Q: The target is a thioesterase family protein from the Terrabacteria group.

Target sequence: MDYNLKLGMKYISKKIVKEEDTAAKFGSGDIYVFSTPSMVGLMENAAMNAVQSELGEKYSTVGIHLDVKHLAATPMDMEVRAEAMLKEIDGKKLVFWIEVFDEKKKIGEGYHSRFIIDKEKFMNKINMK

Starting minibinder: GAVIASLRADFTFPDDDGYFDLDVRLEDRDGNVRDRTRRAPLEAALALSGAAYLKWLSVRDFS

This is the structural model for those sequences.
């Protein structure tokens, strides 16, 4: 392998909740709070970034599993952060524990698995169809 | 839609025809469950596929 991943590698992804990130914008009512899909995206982003610098430009990861909970609502304009830590390595399968917080409280948590891919080979499969 | 939820999603890459299978189970705090199985093009896996698919599902299935 052209990379050396270690358990405990971590990353924190942050953003300010904007209108496009809210439940109202995803068609789930007229409630302007951080949506579950947006929280999942932040979680996936944190996990991806926890290992990407070690993987270099040749490799990337794709998501293969989520088992997560959205625990509390967060208003628009508040900062949220997802904290991902690499907990398990099984060949090309990586398992992350991820916690999500707003400025006041924990708002989400769960497990996310990603699979290491060779970017060129993966893009070739997309382009051949 | 549900602001408080639990989500399980599994992505299966069973063949080489340029698609993968996505199984999503979303349960809200009241115990209401939405299960969906979708076949998605591989391109979706590059776009944080869990979040991208859940966003697409939310617009179509939760509105």
């Amino acid at each position: 392998m052209d990379y050396n991943l270690k358990l405990g590698m971590k990353y924190i992804s942050k953003k300010i909740v904007k209108e496009e990130d809210t439940a109202a914008k995803f068609g789930s009512g007229d409630i302007y709070v951080f949506s579950t899909p947006s929280m999942v995206g932040l979680m996936e982003n944190a996990a991806m970034n926890a290992v990407q610098s070690e993987l270099g430009e040749k490799y990337s990861t794709v998501g293969i599993h989520l088992d997560v909970k959205h625990l509390a609502a967060t208003p628009m304009d508040m900062e949220v952060r997802a904290e991902a830590m690499l907990k398990e390595i099984d060949g090309k399968k990586l398992v992350f524990w991820i916690e999500v917080f707003d400025e006041k409280k924990k708002i989400g948590e769960g497990y996310h698995s990603r699979f290491i891919i060779d970017k060129e080979k993966f893009m070739n499969k997309i382009n051949m169809k | 839609g549900a602001v408080i939820a639990s989500l399980r999603a599994d992505f299966t890459f069973p063949d080489d025809d340029g698609y993968f299978d996505l199984d999503v189970r979303l349960e809200d705090r009241d115990g209401n469950v939405r299960d969906r199985t979708r076949r998605a093009p591989l391109e979706a896996a590059l776009a944080l596929s869990g979040a991208a698919y859940l966003k697409w599902l939310s617009v179509r299935d939760f509105s």

A: Every structure and binding outcome discussed here is computed, not measured.

Q: Is this binder improved by Leu7→Ile, Leu42→Thr, Leu48→Asn and Phe62→Leu?

A: It appears not; predicted binding worsens greatly. In the starting binder, Leu7 rests against target Val40 and Val68, Leu42 against target Phe122 and Ile126, and Leu48 against target Glu44, Asn45 and Met48. The mutant cannot be placed reliably. Making two contacting leucines polar may cost hydrophobic packing, but no single mutation can be blamed.

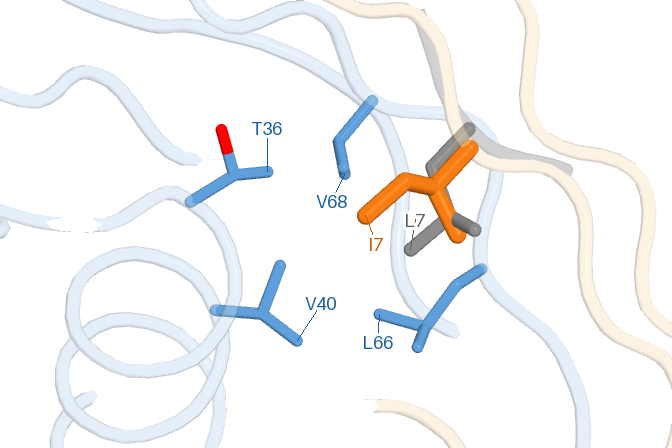
Leu7→Ile near target Thr36, Val40, Leu66 and Val68, with the old side chain gray, the new one orange and target residues blue. Here and below, any dashes link polar atoms that lie close in one sampled model; the discussion ignores those that don't recur across predictions.

Q: Back on the starting binder, good or bad for binding: Leu7→Val, Ala45→Arg, Leu48→Lys and Ser58→Val?

A: Neither good nor bad, by prediction, so the start stands. Binder Val7 keeps the backbone hydrogen bond to target Val68 but loses leucine's packing. Binder Arg45 gives up target Val62, and binder Lys48 finds no steady partner. In the binder's second helix, Val58 settles against target Phe26, perhaps offsetting those losses.

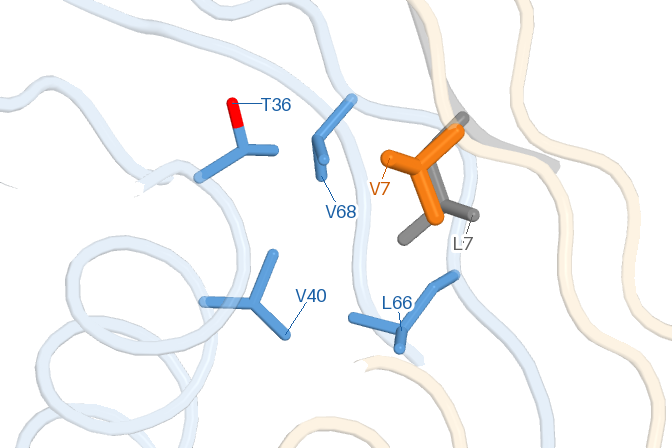
Leu7→Val beside target Thr36, Val40, Leu66 and Val68.

Q: Is the effect of Ala5→Thr and Leu7→Val on affinity positive, negative, or null?

A: Negative in the prediction, so the pair is dropped. Both sit on the binder's first strand and keep their backbone bonds to target His70 and Val68. The shorter Val7 again loses packing, while binder Ile4 trades target Leu71 and Ala72 for Thr36. Thinner packing along the strand may explain the decline.

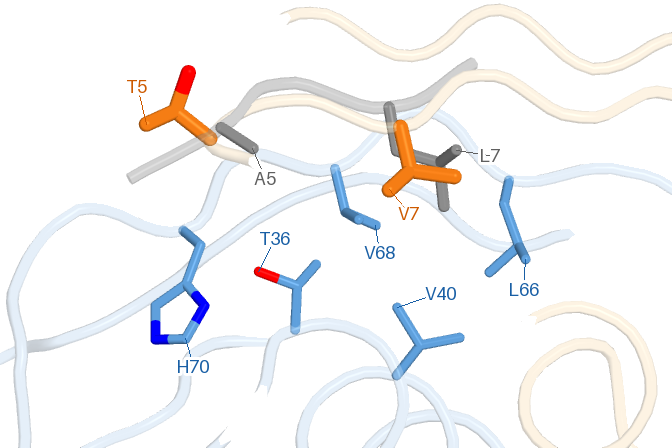
Leu7→Val and Ala5→Thr with target Thr36, Val40, Leu66, Val68 and His70.

Q: Is the binder improved by Val3→Met, Leu7→Val, Gly18→Asp and Lys55→Arg?

A: It appears so; predicted binding improves, making this the best design so far. In the binder's second helix, Lys55 lies against target Phe26; arginine keeps that contact, adds target Pro37 and hydrogen-bonds to target Ser38. Its broad guanidinium group suits both packing and bonding, though it cannot take sole credit. Binder loop residues Met3 and Asp18 only graze the target, and Val7 retains just its backbone bond.

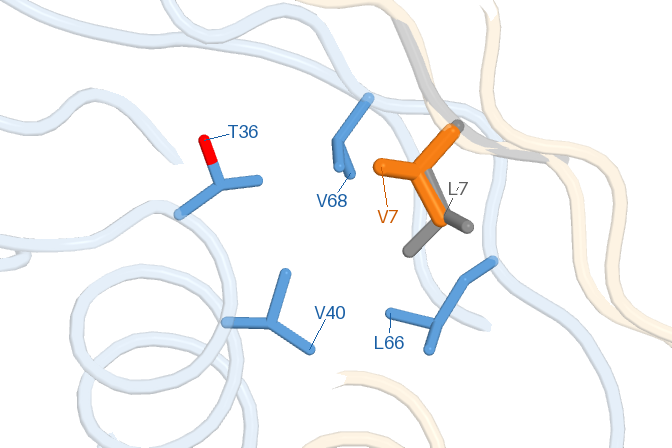
Leu7→Val among target Thr36, Val40, Leu66 and Val68.

Q: Building on that, are Ala5→Thr and Ala9→Met good or bad for binding?

A: Good, the prediction says, and both carry forward. Binder Thr5 keeps its backbone bond to target His70. Like alanine, binder Met9 bonds through its backbone to target His65 and Leu66 and touches Leu66. Its longer nonpolar side chain may cover that leucine better, though the partners are unchanged. Binder Met3 also now rests on target His70 and Ala72.

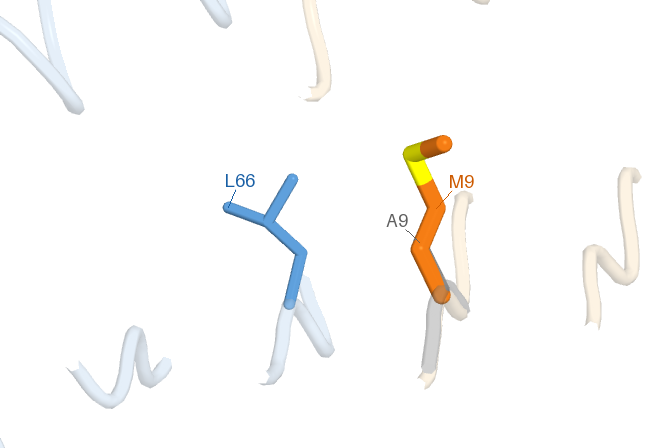
Ala9→Met next to target Leu66.

Q: Do Met9→Asn and Ser49→Asn have a positive, negative, or null effect on affinity?

A: Strongly negative, as modelled, and neither is kept. No dependable binding arrangement emerges. Polar asparagine is probably a poor substitute for methionine against target Leu66, but the change at binder loop position 49, where serine brushes target Glu44, could also contribute.

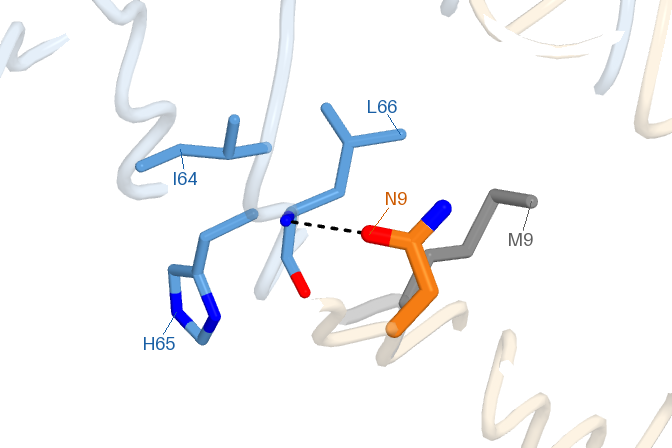
Met9→Asn alongside target Ile64, His65 and Leu66.

Q: Is the binder improved by Asp10→Tyr, Glu43→Trp, Ser49→Asn and Gly50→Thr?

A: It appears not; predicted binding is far worse, and the binder's placement becomes uncertain. In the best design so far, Asp10 hydrogen-bonds to target His65, Glu43 lies against target Ile126, and the Gly50 backbone bonds to target Glu44. Every replacement is bulkier, so crowding is plausible, but their effects cannot be separated.

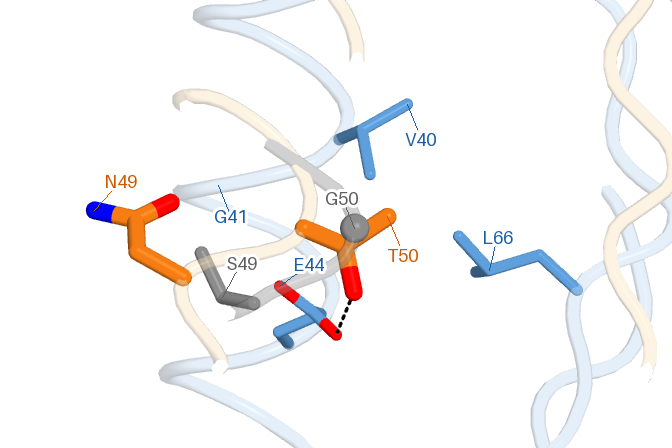
Gly50→Thr and Ser49→Asn near target Val40, Gly41, Glu44 and Leu66.

Q: Good or bad for binding: Arg55→Gln and Ser58→Ala?

A: Bad, by prediction, so both are set aside. Binder Gln55 still reaches target Pro37 and touches Phe26, but binder Ala58 loses serine's contact with that phenylalanine. Binder Met3 also slips off target His70 and Ala72. The lost packing or the lost positive charge could be responsible.

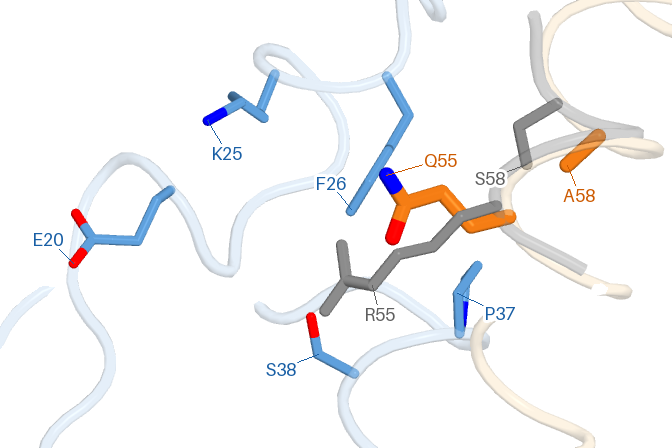
Arg55→Gln and Ser58→Ala with target Glu20, Lys25, Phe26, Pro37 and Ser38.

Q: Is the effect of Arg29→Glu and Trp56→Glu positive, negative, or null?

A: Positive for predicted affinity, giving a new best design so far. Binder position 29 is in a loop and 56 is in the second helix, and neither has a lasting contact with the target before or after. The binder becomes more negatively charged, but the contacts do not explain the gain.

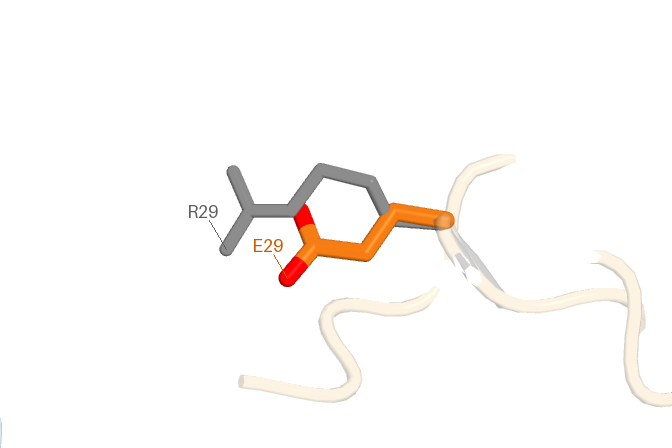
Arg29→Glu, with no target residue close enough to draw.

Q: Is that binder improved by Phe13→Lys, Leu54→Phe, Arg55→Trp and Phe62→Met?

A: It appears not; modelled binding worsens sharply. The binder shifts, with position 13 losing target Ile64 and position 54 losing target Pro37 and Val40. Binder Trp55 still touches target Pro37, but the backbone bonds from binder Gly50 and Ala51 to target Glu44 disappear. The larger rings may unseat the second helix, while lysine suits a nonpolar isoleucine poorly.

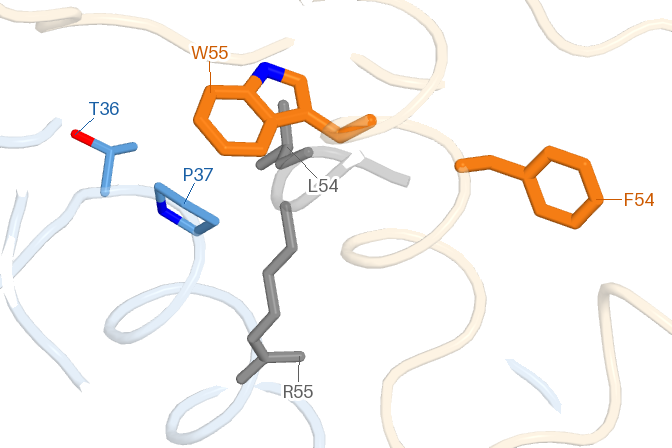
Arg55→Trp and Leu54→Phe near target Thr36 and Pro37, with the old binder laid onto the new pose.

Q: Are Gly50→Ala and Val59→Ala good or bad for binding?

A: Bad in the prediction, and they are discarded. Binder Ala50 preserves the backbone bond to target Glu44, while binder Ala59 loses only a faint touch on target Phe26. There may be little room for a methyl group where the second helix begins, but the contacts show no clear cause.

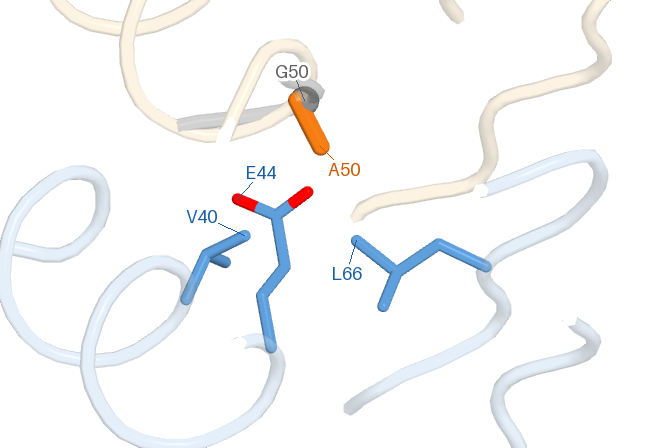
Gly50→Ala beside target Val40, Glu44 and Leu66.

Q: Positive, negative, or null for affinity: Arg8→Leu and Leu48→Met?

A: Essentially null, as computed, so neither is adopted. On the binder's first strand, Leu8 leans on target Asp67, which arginine only skims in this comparison, and binder Ser6 gains a hydrogen bond to target Lys69. Binder position 48 has no steady partner either way. The added contacts bring no evident benefit.

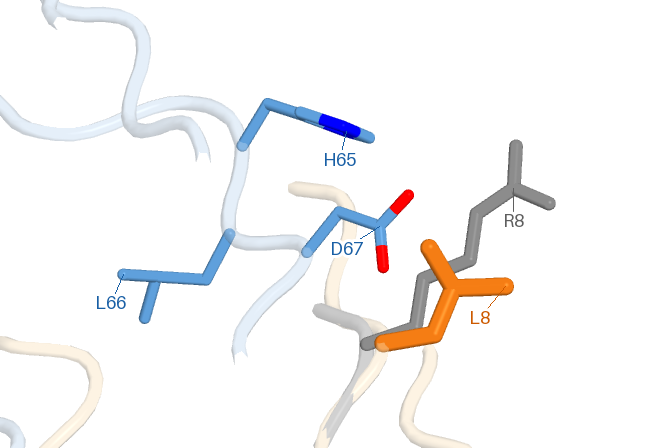
Arg8→Leu alongside target His65, Leu66 and Asp67.

Q: Is the binder improved by Thr5→Ser and Val7→Met?

A: It appears not; predicted binding is much worse. Both backbone bonds to the target strand survive, and binder Met7 even adds packing against target Val40, Leu66 and Val68, so the contacts do not account for the drop. Methionine may fit awkwardly, or losing two beta-branched residues, which favor strands, may weaken the binder's strand.

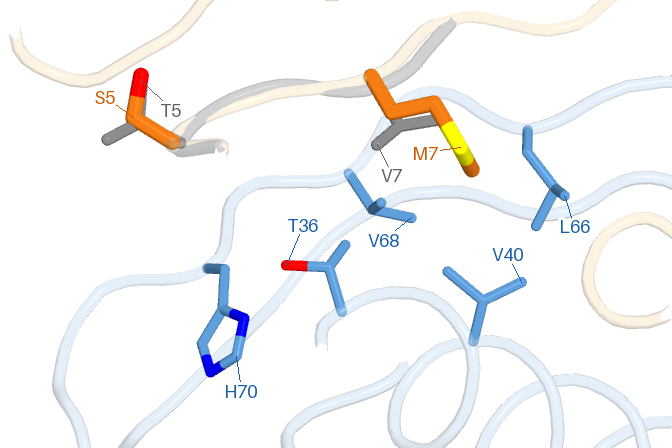
Val7→Met and Thr5→Ser with target Thr36, Val40, Leu66, Val68 and His70.

Q: Good or bad for binding: Tyr53→Phe and Ser58→Leu?

A: Neither, by prediction, and the best design so far stands. In the binder's second helix, position 53 makes no steady contact with either ring. Binder Leu58 sits against target Phe26 and Pro37, which serine hardly reaches here, and binder Arg8 forms a salt bridge with target Asp67. Leucine suits that nonpolar patch, yet covering it seems to add little.

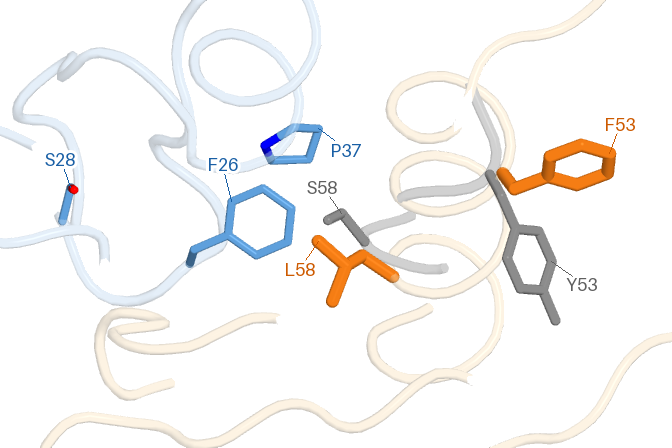
Ser58→Leu and Tyr53→Phe with target Phe26, Ser28 and Pro37.

Q: Is the effect of Ala47→Tyr and Phe62→Ser on affinity positive, negative, or null?

A: Positive, as modelled, and both carry forward. Position 47, in the binder's first helix, has no steady target contact before or after, and binder Ser62 loses phenylalanine's light touch on target Ser28. Binder Arg8 gains the salt bridge to target Asp67, but that also appears in the preceding neutral design, so the cause remains unclear.

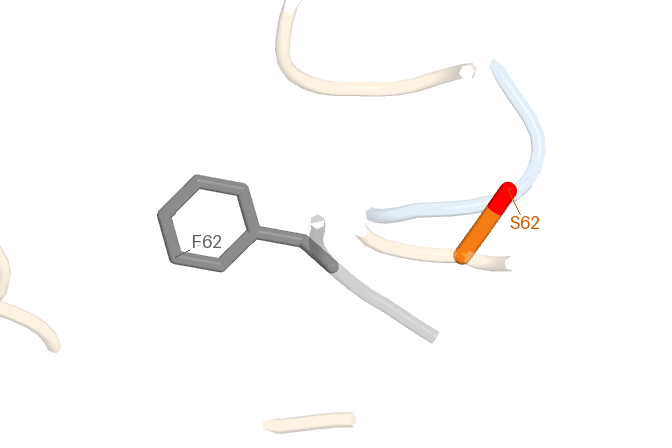
Phe62→Ser, with the old binder laid onto the new pose and no target residue near enough to draw.

Q: Is this binder improved by Arg8→Leu and Gly50→Ala?

A: It appears not; predicted binding worsens. Binder Leu8 touches target Asp67 but cannot form arginine's salt bridge, while binder Ala50 keeps its backbone bond to target Glu44. Both designs containing Gly50→Ala fare worse, whereas Arg8→Leu also occurs in a neutral one. That casts suspicion on alanine, although the lost bridge may matter too.

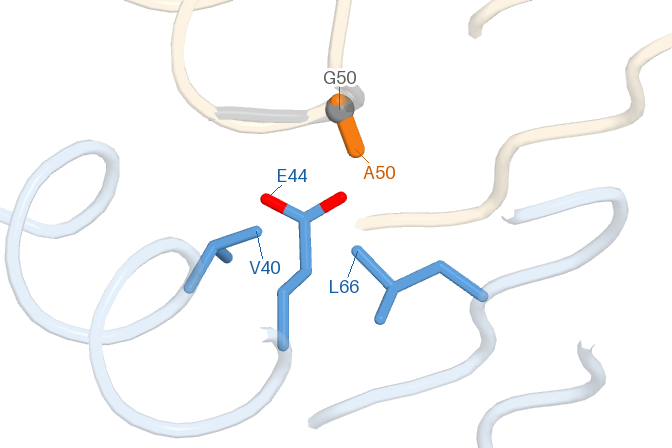
Gly50→Ala near target Val40, Glu44 and Leu66.

Q: Which design is best overall?

A: The one carrying Val3→Met, Ala5→Thr, Leu7→Val, Ala9→Met, Gly18→Asp, Arg29→Glu, Ala47→Tyr, Lys55→Arg, Trp56→Glu and Phe62→Ser. It is predicted to bind far better than the start, with a confidently modelled interface.

Its sequence: GAMITSVRMDFTFPDDDDYFDLDVRLEDEDGNVRDRTRRAPLEAALYLSGAAYLRELSVRDSS

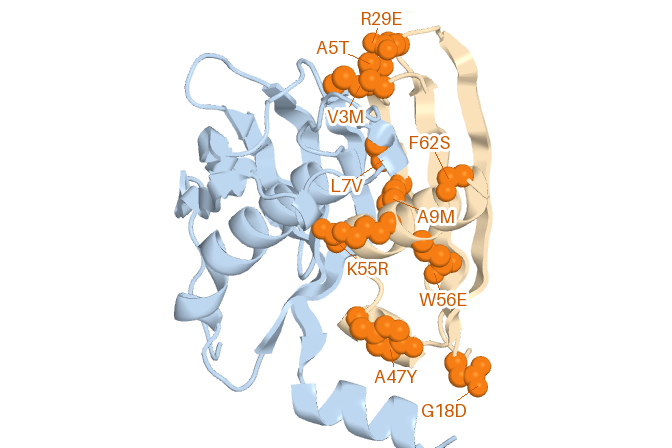
The whole final complex, with the target pale blue, the binder pale orange and side chains that differ from the start as orange spheres.

Q: What does this target want from a binder?

A: The predictions favor a binder strand whose positions 5, 7, 9 and 11 pair, backbone to backbone, with target His70, Val68, Leu66 and Ile64. The preferred combination has beta-branched Thr5 and Val7 and nonpolar Met9 and Phe11. Between them, binder Arg8 and Asp10 supply polar partners for target Asp67 and His65.

Around that strand, they favor leucines at binder positions 42 and 46 against target Phe122, and binder Glu43 opposite target Lys129. In the binder's second helix, small Gly50 and Ala51 offer their backbones to target Glu44, Leu54 covers target Pro37 and Val40, and Arg55 also meets that proline.

They disfavor designs with a polar residue at binder position 9, anything larger than glycine at 50, aromatic rings at 54 and 55, or Ser5 together with Met7. Because the mutations come in groups, each of these warnings is an inference.